The starting design was a 66-residue minibinder that laid two helices against an SRPBCC domain-containing protein from Bacteroidota.

Target: MKTIETSILIDAPAEKVWAVLTDFEKLSQWNPTIRAIKGKVEKGARLEAYLLLGEDKKPMKFKPVVLKSEKALEFRWLGSLFVRGLFDGEHYFILKPLDKNRTQFIQGEKFSGVLVGLLGKTLKQVPASFAKMNEALKRRVEGESS

Starting design: SEAYKRLFKNIGRMLQRELARLEALEEELKGSGDPEALAEAESDIEQTESQIYVLKKLYREPFENQ

Predicted starting complex, target first:
């Protein structure tokens, strides 16, 4: 199993960060990688997520299942690239309020399955992709009027 | 390695069978008057096509980067 985790400080309350993160109708306005998500922000929901993979020009469709949805604290899902057990990703967003006006935003993924070792080169680009998403979220959240 | 080549080929066959099954289901549902079922089948086709695309990319990439 391989875990990749990134974080960024966002100068906003966790509730505001959560509202922007989970407003899927506006996702394409700011998120450079996750272009769309359809579905409910609820444990057990199956989402339809459209992601740009690497240098591809069109998004690829995945149907992850929400594992955890705790308002302003944690949003987590499990997706499989193929059948479960080959290449699975547990993607998570964690919001840690530092005070009422600042949030540590954590985005990571746990990769598992028999193909993880073979695909190590593909995974090298993931930290940079997460960092770009984190910066975009920060700019969006901090740019909105309170 | 030959074991990974066989695994990728087997996954490819499985995905092609699933795509064919879903396309037949979609065709059957077009006359059914059940727009939610049709939309779900179309969604599953799109996902399966994405999986096939990614599989082909991964199968080629290990050999091209040697």
């Amino acid at each position: 199993m391989k875990t990749i985790e990134t974080s960024i400080l966002i100068d906003a309350p966790a509730e505001k960060v959560w509202a922007v993160l989970t407003d899927f109708e506006k996702l394409s306005q700011w998120n450079p990688t996750i272009r769309a998500i359809k579905g409910k922000v609820e444990k057990g929901a199956r989402l339809e997520a459209y992601l740009l993979l690497g240098e591809d020009k069109k998004p690829m469709k995945f149907k992850p299942v929400v594992l955890k949805s705790e308002k302003a604290l944690e949003f987590r899902w499990l997706g499989s690239l193929f059948v479960r057990g080959l290449f699975d990703g547990e993607h998570y967003f964690i919001l840690k309020p530092l005070d009422k006006n600042r949030t540590q935003f954590i985005q990571g993924e746990k990769f598992s399955g028999v193909l993880v070792g073979l695909l190590g080169k593909t995974l090298k680009q993931v930290p940079a992709s997460f960092a770009k998403m984190n910066e975009a979220l920060k700019r969006r959240v901090e740019g909105e009027s309170s | 390695s030959e074991a990974y080549k066989r695994l990728f080929k087997n996954i490819g066959r499985m995905l092609q069978r699933e795509l064919a099954r879903l396309e037949a289901l979609e065709e059957e549902l077009k006359g059914s008057g059940d727009p939610e079922a049709l939309a779900e089948a179309e969604s599953d086709i799109e996902q399966t096509e994405s999986q096939i695309y990614v599989l082909k990319k991964l199968y080629r990439e290990p050999f091209e980067n040697q």

The first helix packed against a hydrophobic patch comprising target Phe82, Leu86, Leu115 and Leu118. The second reached the same patch and also made polar contacts with target Glu48, Tyr50, Asp56, Lys61 and Lys63. All structures and outcomes here came from prediction, not experiment.

## Candidate 1

Y4W and I11T replaced binder residues that packed against target Leu118 and Phe82/Leu86, respectively. The pair was predicted to destabilize the complex. No reliable pose emerged, although threonine plausibly covered the hydrophobic patch less well.

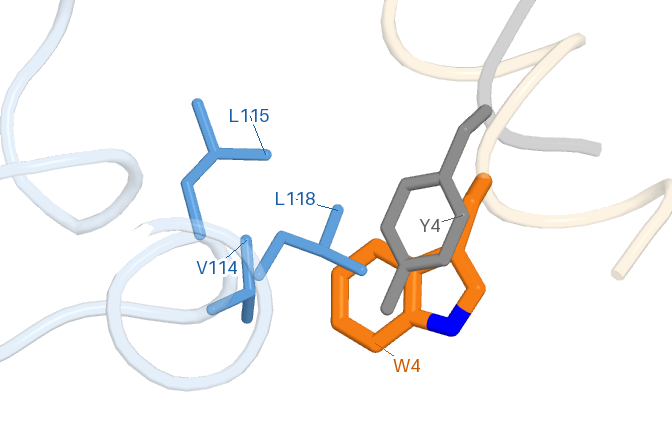
Y4W beside target Val114, Leu115 and Leu118, with the old side chain gray, the new one orange and target residues blue. Only one of the repeated predictions is pictured each time, with dashes for its possible hydrogen bonds; the discussion ignores those that don't recur across predictions.

## Candidate 2

I11Q, E46R and Q47I altered the binder's contacts with target Phe82/Leu86, Tyr50/Lys61 and Lys63, respectively. Destabilization was predicted, and the binder's placement was uncertain. Arginine could not have preserved the salt bridge to target Lys61, which was one possible cost.

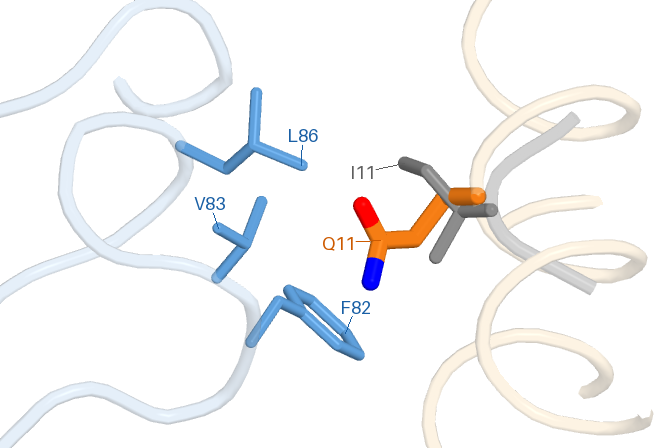
I11Q with target Phe82, Val83 and Leu86.

## Candidate 3

Y4F and Y53T replaced two binder tyrosines, the first resting on target Leu118, the second on Met60 and Asp56, to which it hydrogen-bonded. These mutations were predicted to destabilize the complex. The pose was unresolved, but threonine may have been too short to replace the ring.

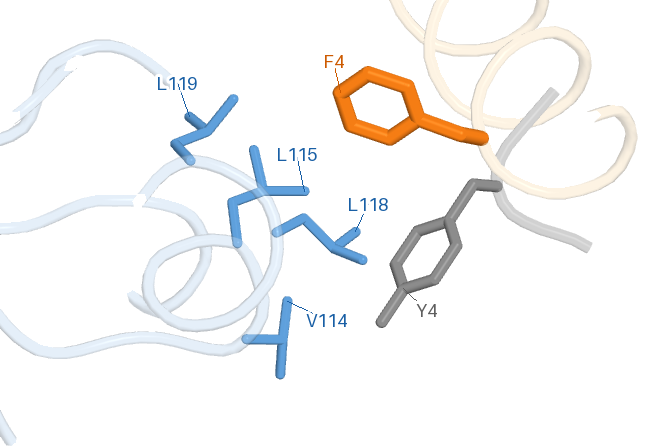
Y4F with target Val114, Leu115, Leu118 and Leu119.

## Candidate 4

S43L and S50M replaced binder serines, one hydrogen-bonded to target Glu48, Lys61 and Lys63, the other bonded to the Lys61 backbone and packed against Met60. The predicted destabilization was large. No dependable pose resulted; losing both hydroxyls while adding bulk was a plausible cause.

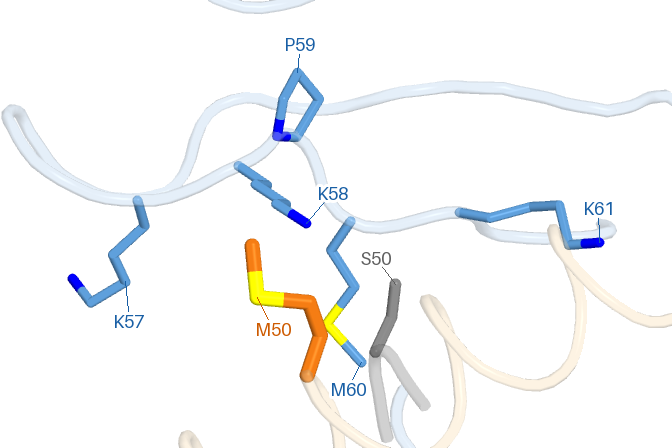
S50M with target Lys57 through Lys61.

## Candidate 5

L7P, L58S and E61K were combined. Binder Leu58 had packed against target Phe82 and Leu119, while the other two residues had only grazed target Leu115 and Thr122. The set was predicted to destabilize the complex, and docking was uncertain. Proline may have disrupted the first helix, and serine offered less hydrophobic surface.

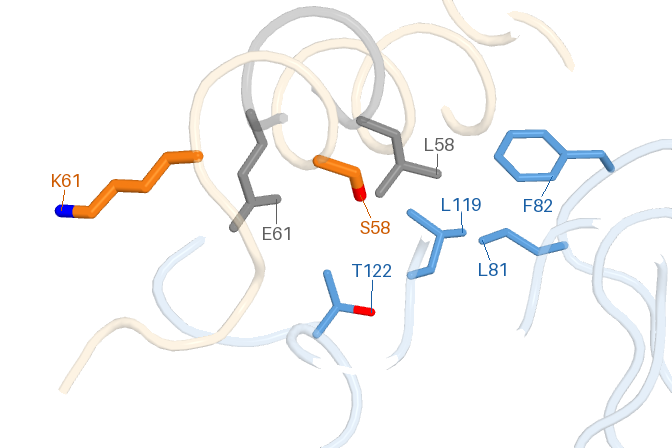
L58S and E61K with target Leu81, Phe82, Leu119 and Thr122.

## Candidate 6

Y4H, S43K and Q47Y changed the binder residues that met target Leu118, Glu48/Lys61/Lys63 and Lys63, respectively. A less stable complex was predicted, without a trustworthy pose. Placing a lysine near two target lysines may have caused repulsion.

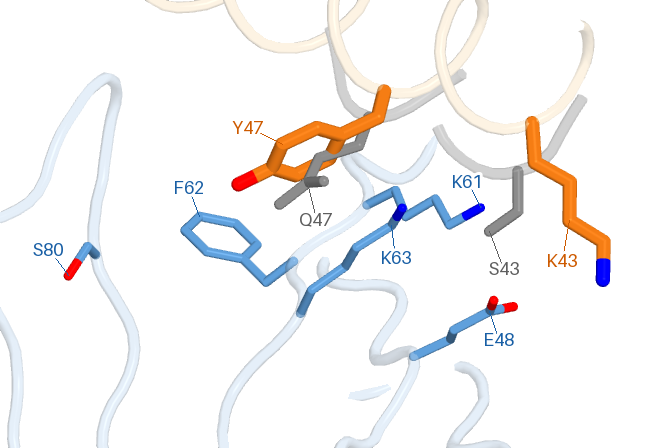
S43K and Q47Y with target Glu48, Lys61, Phe62 and Lys63.

## Candidate 7

E46Y replaced the binder's partner for target Tyr50 and Lys61, and Q51R replaced a glutamine that packed against target Phe82 and hydrogen-bonded to the Leu81 backbone. Together they were predicted to destabilize the complex. The arrangement remained uncertain, though both larger side chains might have crowded the interface.

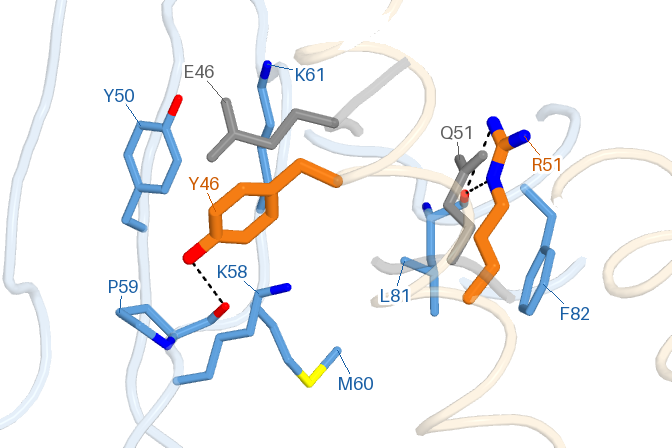
E46Y and Q51R with target Tyr50, Lys61, Leu81 and Phe82.

## Candidate 8

E46D and Q51N shortened the binder side chains facing target Tyr50/Lys61 and Leu81/Phe82 by one methylene each. The prediction was destabilization, with no well-defined pose. The chemical groups were conserved, so reduced reach at either site was a possible cause.

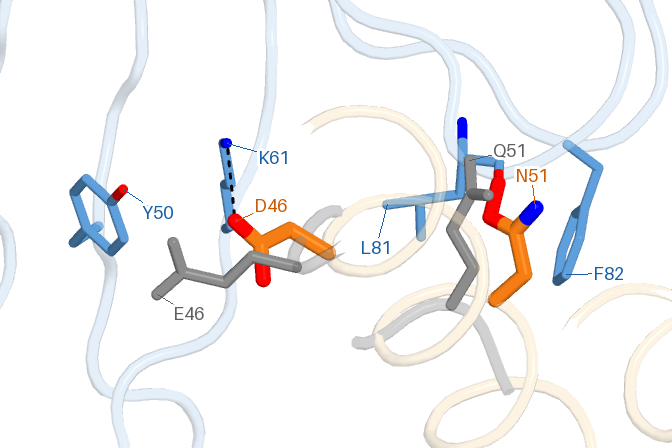
Q51N and E46D with target Tyr50, Lys61, Leu81 and Phe82.

## Candidate 9

M14E replaced a binder methionine that brushed target Val83, and Q51V removed the amide bonded to the target Leu81 backbone. The pair was predicted to destabilize the complex strongly. No pose could be trusted, but a charge beside the hydrophobic patch and a lost amide could both have contributed.

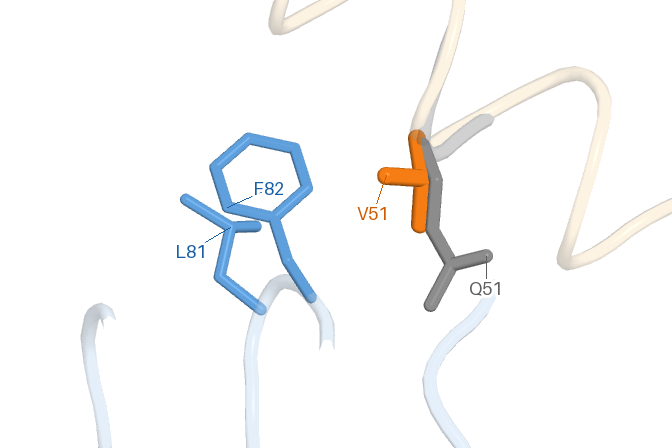
Q51V, laid onto the earlier design's pose, with target Leu81 and Phe82.

## Candidate 10

M14Y, Q47E and V54I changed binder residues that skimmed target Val83, packed against Lys63 and packed against Leu81, respectively. The combination was predicted to stabilize the complex and became the working design.

Binder Tyr14 now packed against target Val83, binder Glu47 hydrogen-bonded to the target Lys63 backbone, and binder Ile54 reached target Leu53 and Phe62 as well as Leu81. Binder Gln51 switched its hydrogen bond to the target Phe82 backbone. Fuller packing and an acid near lysines probably helped, although no mutation was tested alone.

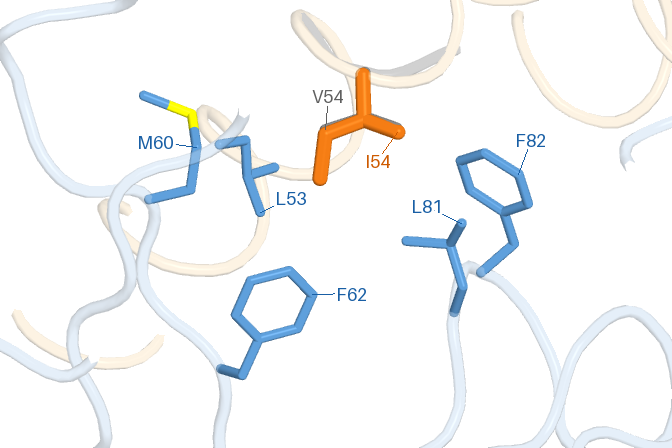
V54I with target Leu53, Met60, Phe62, Leu81 and Phe82.

## Candidate 11

E36A and P62F replaced two binder residues without steady target contacts. Stabilization was predicted, and both mutations entered the working design. Binder Ala36 remained uninvolved, whereas binder Phe62 packed against target Leu118 and Leu119. This extended hydrophobic contact was the likelier explanation, though alanine may also have supported the helix.

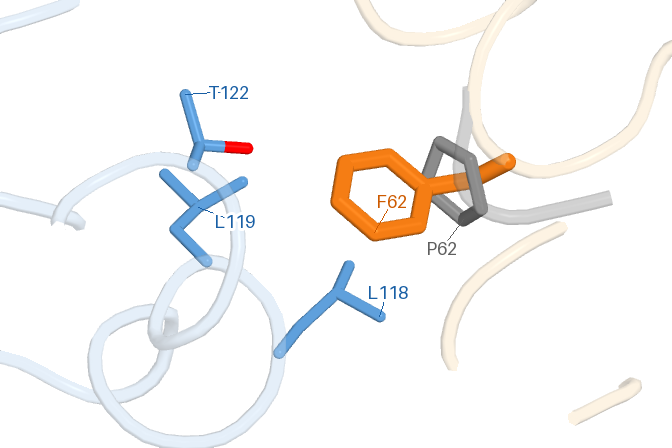
P62F with target Leu118, Leu119 and Thr122.

## Candidate 12

Q51Y, K57F and F62L altered the binder's hydrogen bond to the target Phe82 backbone, its salt bridge to Asp56 and its packing on Leu118/Leu119, respectively. The complex was predicted to be far less stable.

Binder Tyr51 packed against target Leu81 and Phe82 without the hydrogen bond, binder Phe57 found no steady partner, and binder Leu62 still met both leucines. Lost polar contacts, and the first helix's lost packing on target Val83, probably outweighed a new salt bridge from binder Glu47 to target Lys63.

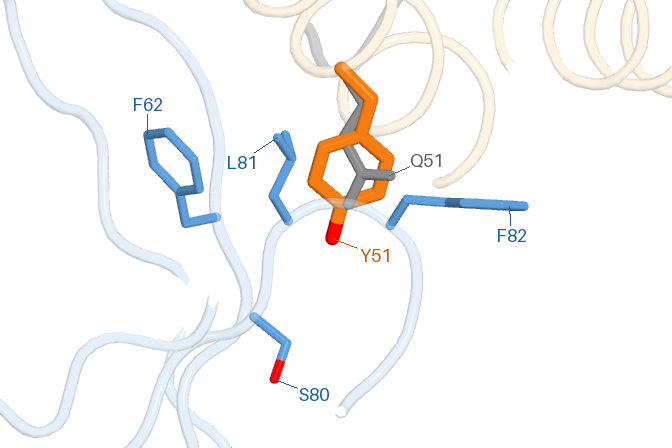
Q51Y with target Phe62, Ser80, Leu81 and Phe82.

## Candidate 13

S43F, E46M and E47R replaced binder residues that made polar contacts with target Glu48, Tyr50, Lys61 and Lys63. Predicted stability was essentially unchanged, and the working design was retained.

Binder Phe43 lay across all four and target Phe62, binder Arg47 packed along target Lys61 through Lys63, and binder Met46 made only glancing contact. Broader packing apparently offset the lost hydrogen bonds and salt bridge.

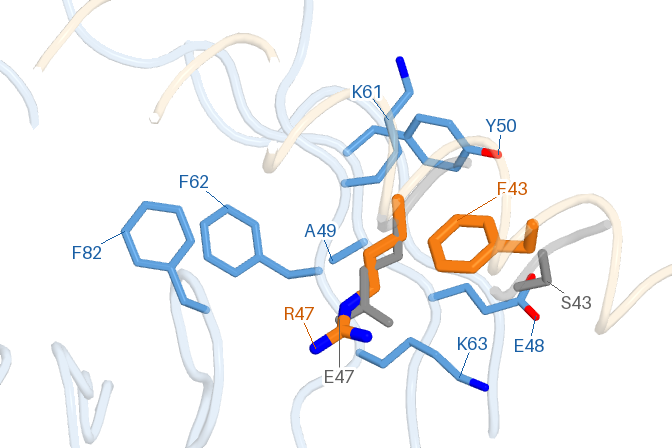
S43F and E47R with target Glu48, Tyr50, Lys61, Phe62 and Lys63.

## Candidate 14

I11F and K57R enlarged the binder residues that packed against target Phe82/Leu86 and paired with target Asp56. They were predicted to destabilize the complex markedly.

Both kept their partners, with binder Phe11 adding target Val83 and binder Arg57 bonding to the target Leu53 backbone. However, binder Tyr14 and Leu15 lost their packing, and binder Glu40 its salt bridge to target Lys63. The bulkier ring may have displaced the first helix.

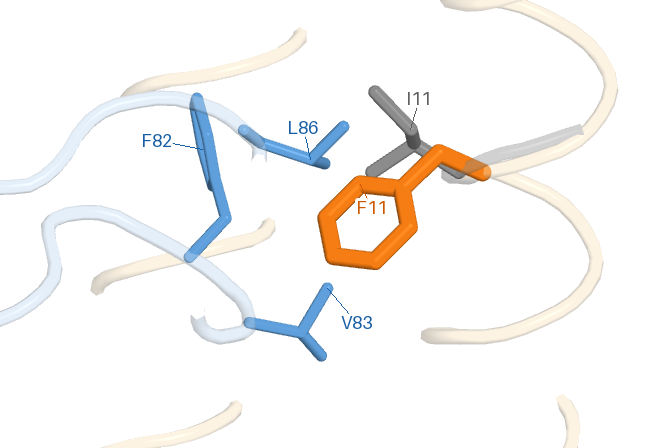
I11F with target Phe82, Val83 and Leu86.

## Candidate 15

E40F removed the binder's Glu40 salt bridge to target Lys63, and E47D shortened a residue that lay along target Lys61 and Lys63 and bonded to the latter's backbone. A large destabilization was predicted.

Binder Phe40 made no steady contact. Binder Asp47 formed salt bridges to both lysines but lacked the backbone bond, while binder Glu46 lost contact with target Tyr50. The new ion pairs apparently did not compensate.

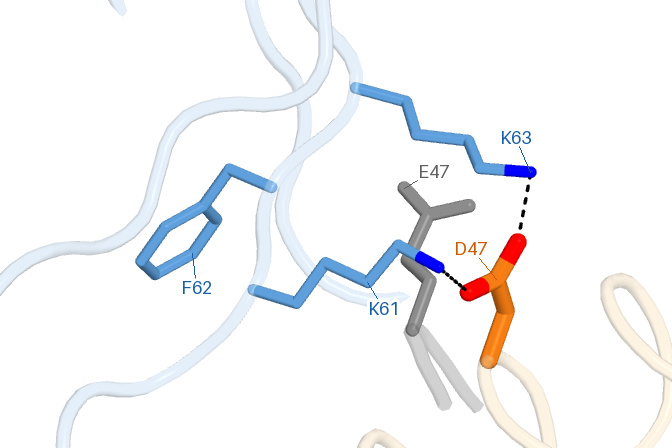
E47D with target Lys61, Phe62 and Lys63.

## Candidate 16

Q51N and L55R changed two binder residues packed against target Phe82, the first also bonded to its backbone. The pair was predicted to stabilize the complex and was adopted into the working design.

Both still packed against target Phe82, now joined by binder Ile54. Binder Asn51 lacked the hydrogen bond, but binder Tyr4 and Ser43 gained bonds to the target Val114 backbone and Lys61, respectively. The binder may have seated more snugly. Q51N had also appeared in candidate 8, so its effect probably depended on the accompanying residues.

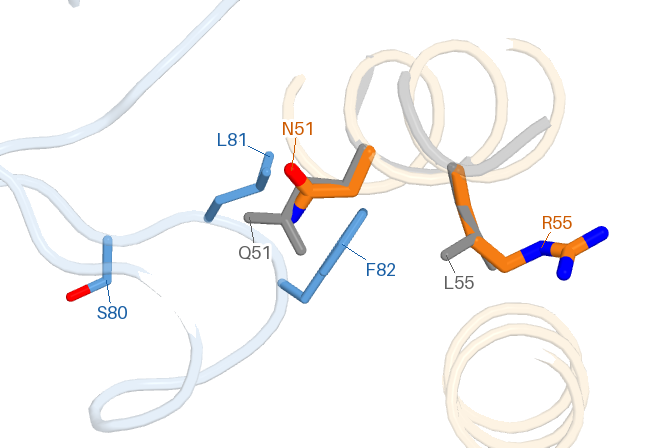
Q51N and L55R with target Ser80, Leu81 and Phe82.

## Candidate 17

Y4F removed the binder hydroxyl from a ring that packed against target Leu115/Leu118 and bonded to the Val114 backbone, while L7W enlarged a residue resting on target Leu115. The mutations were predicted to destabilize the complex.

Binder Phe4 kept the packing without the bond, and binder Trp7 added target Leu86, but binder Phe8 lost both target Leu115 and Leu118. The missing hydroxyl or crowding by tryptophan could have been responsible.

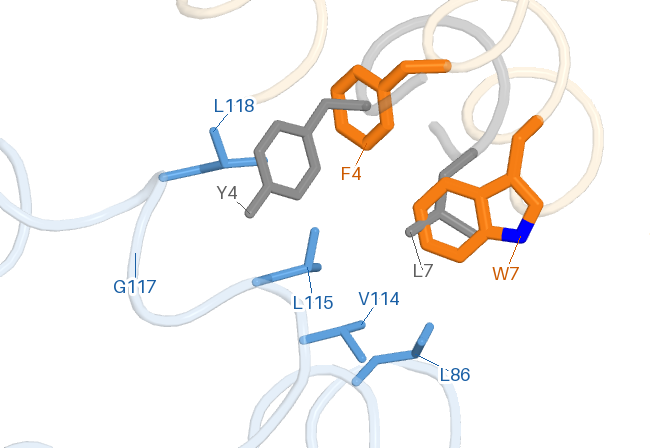
Y4F and L7W with target Leu86, Val114, Leu115 and Leu118.

## The resulting design

Candidate 16 was the best overall, carrying M14Y, E36A, Q47E, Q51N, V54I, L55R and P62F. Its interface was modelled confidently, and the complex was predicted to be far more stable than at the start.

Final design: SEAYKRLFKNIGRYLQRELARLEALEEELKGSGDPAALAEAESDIEETESNIYIRKKLYREFFENQ

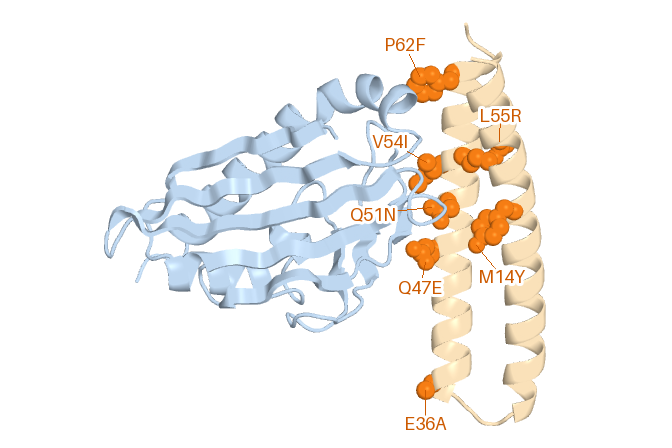
The final complex, with the target pale blue, the binder pale orange and side chains differing from the start as orange spheres.

The predictions favored close hydrophobic coverage of the target's Phe82 loop and Leu118 helix. Binder Leu7, Phe8, Ile11, Tyr14, Leu15, Ile54, Leu58 and Phe62 supplied it, with Asn51 and Arg55 also against target Phe82 and Tyr4 adding a backbone hydrogen bond. Along the polar edge, they favored small binder serines at 43 and 50, acids at 44, 46 and 47 facing target Lys61 and Lys63, and binder Tyr53 and Lys57 beside target Asp56. Phenylalanine at 43 was tolerated in one combination.

Combinations that replaced binder Tyr4, made Ile11 polar or bulkier, enlarged position 51, shortened the glutamates at 46 or 47, or put proline in the first helix were disfavored. Because mutations always came in groups, these preferences remained inferences, but added contacts generally did not help when neighboring ones were lost.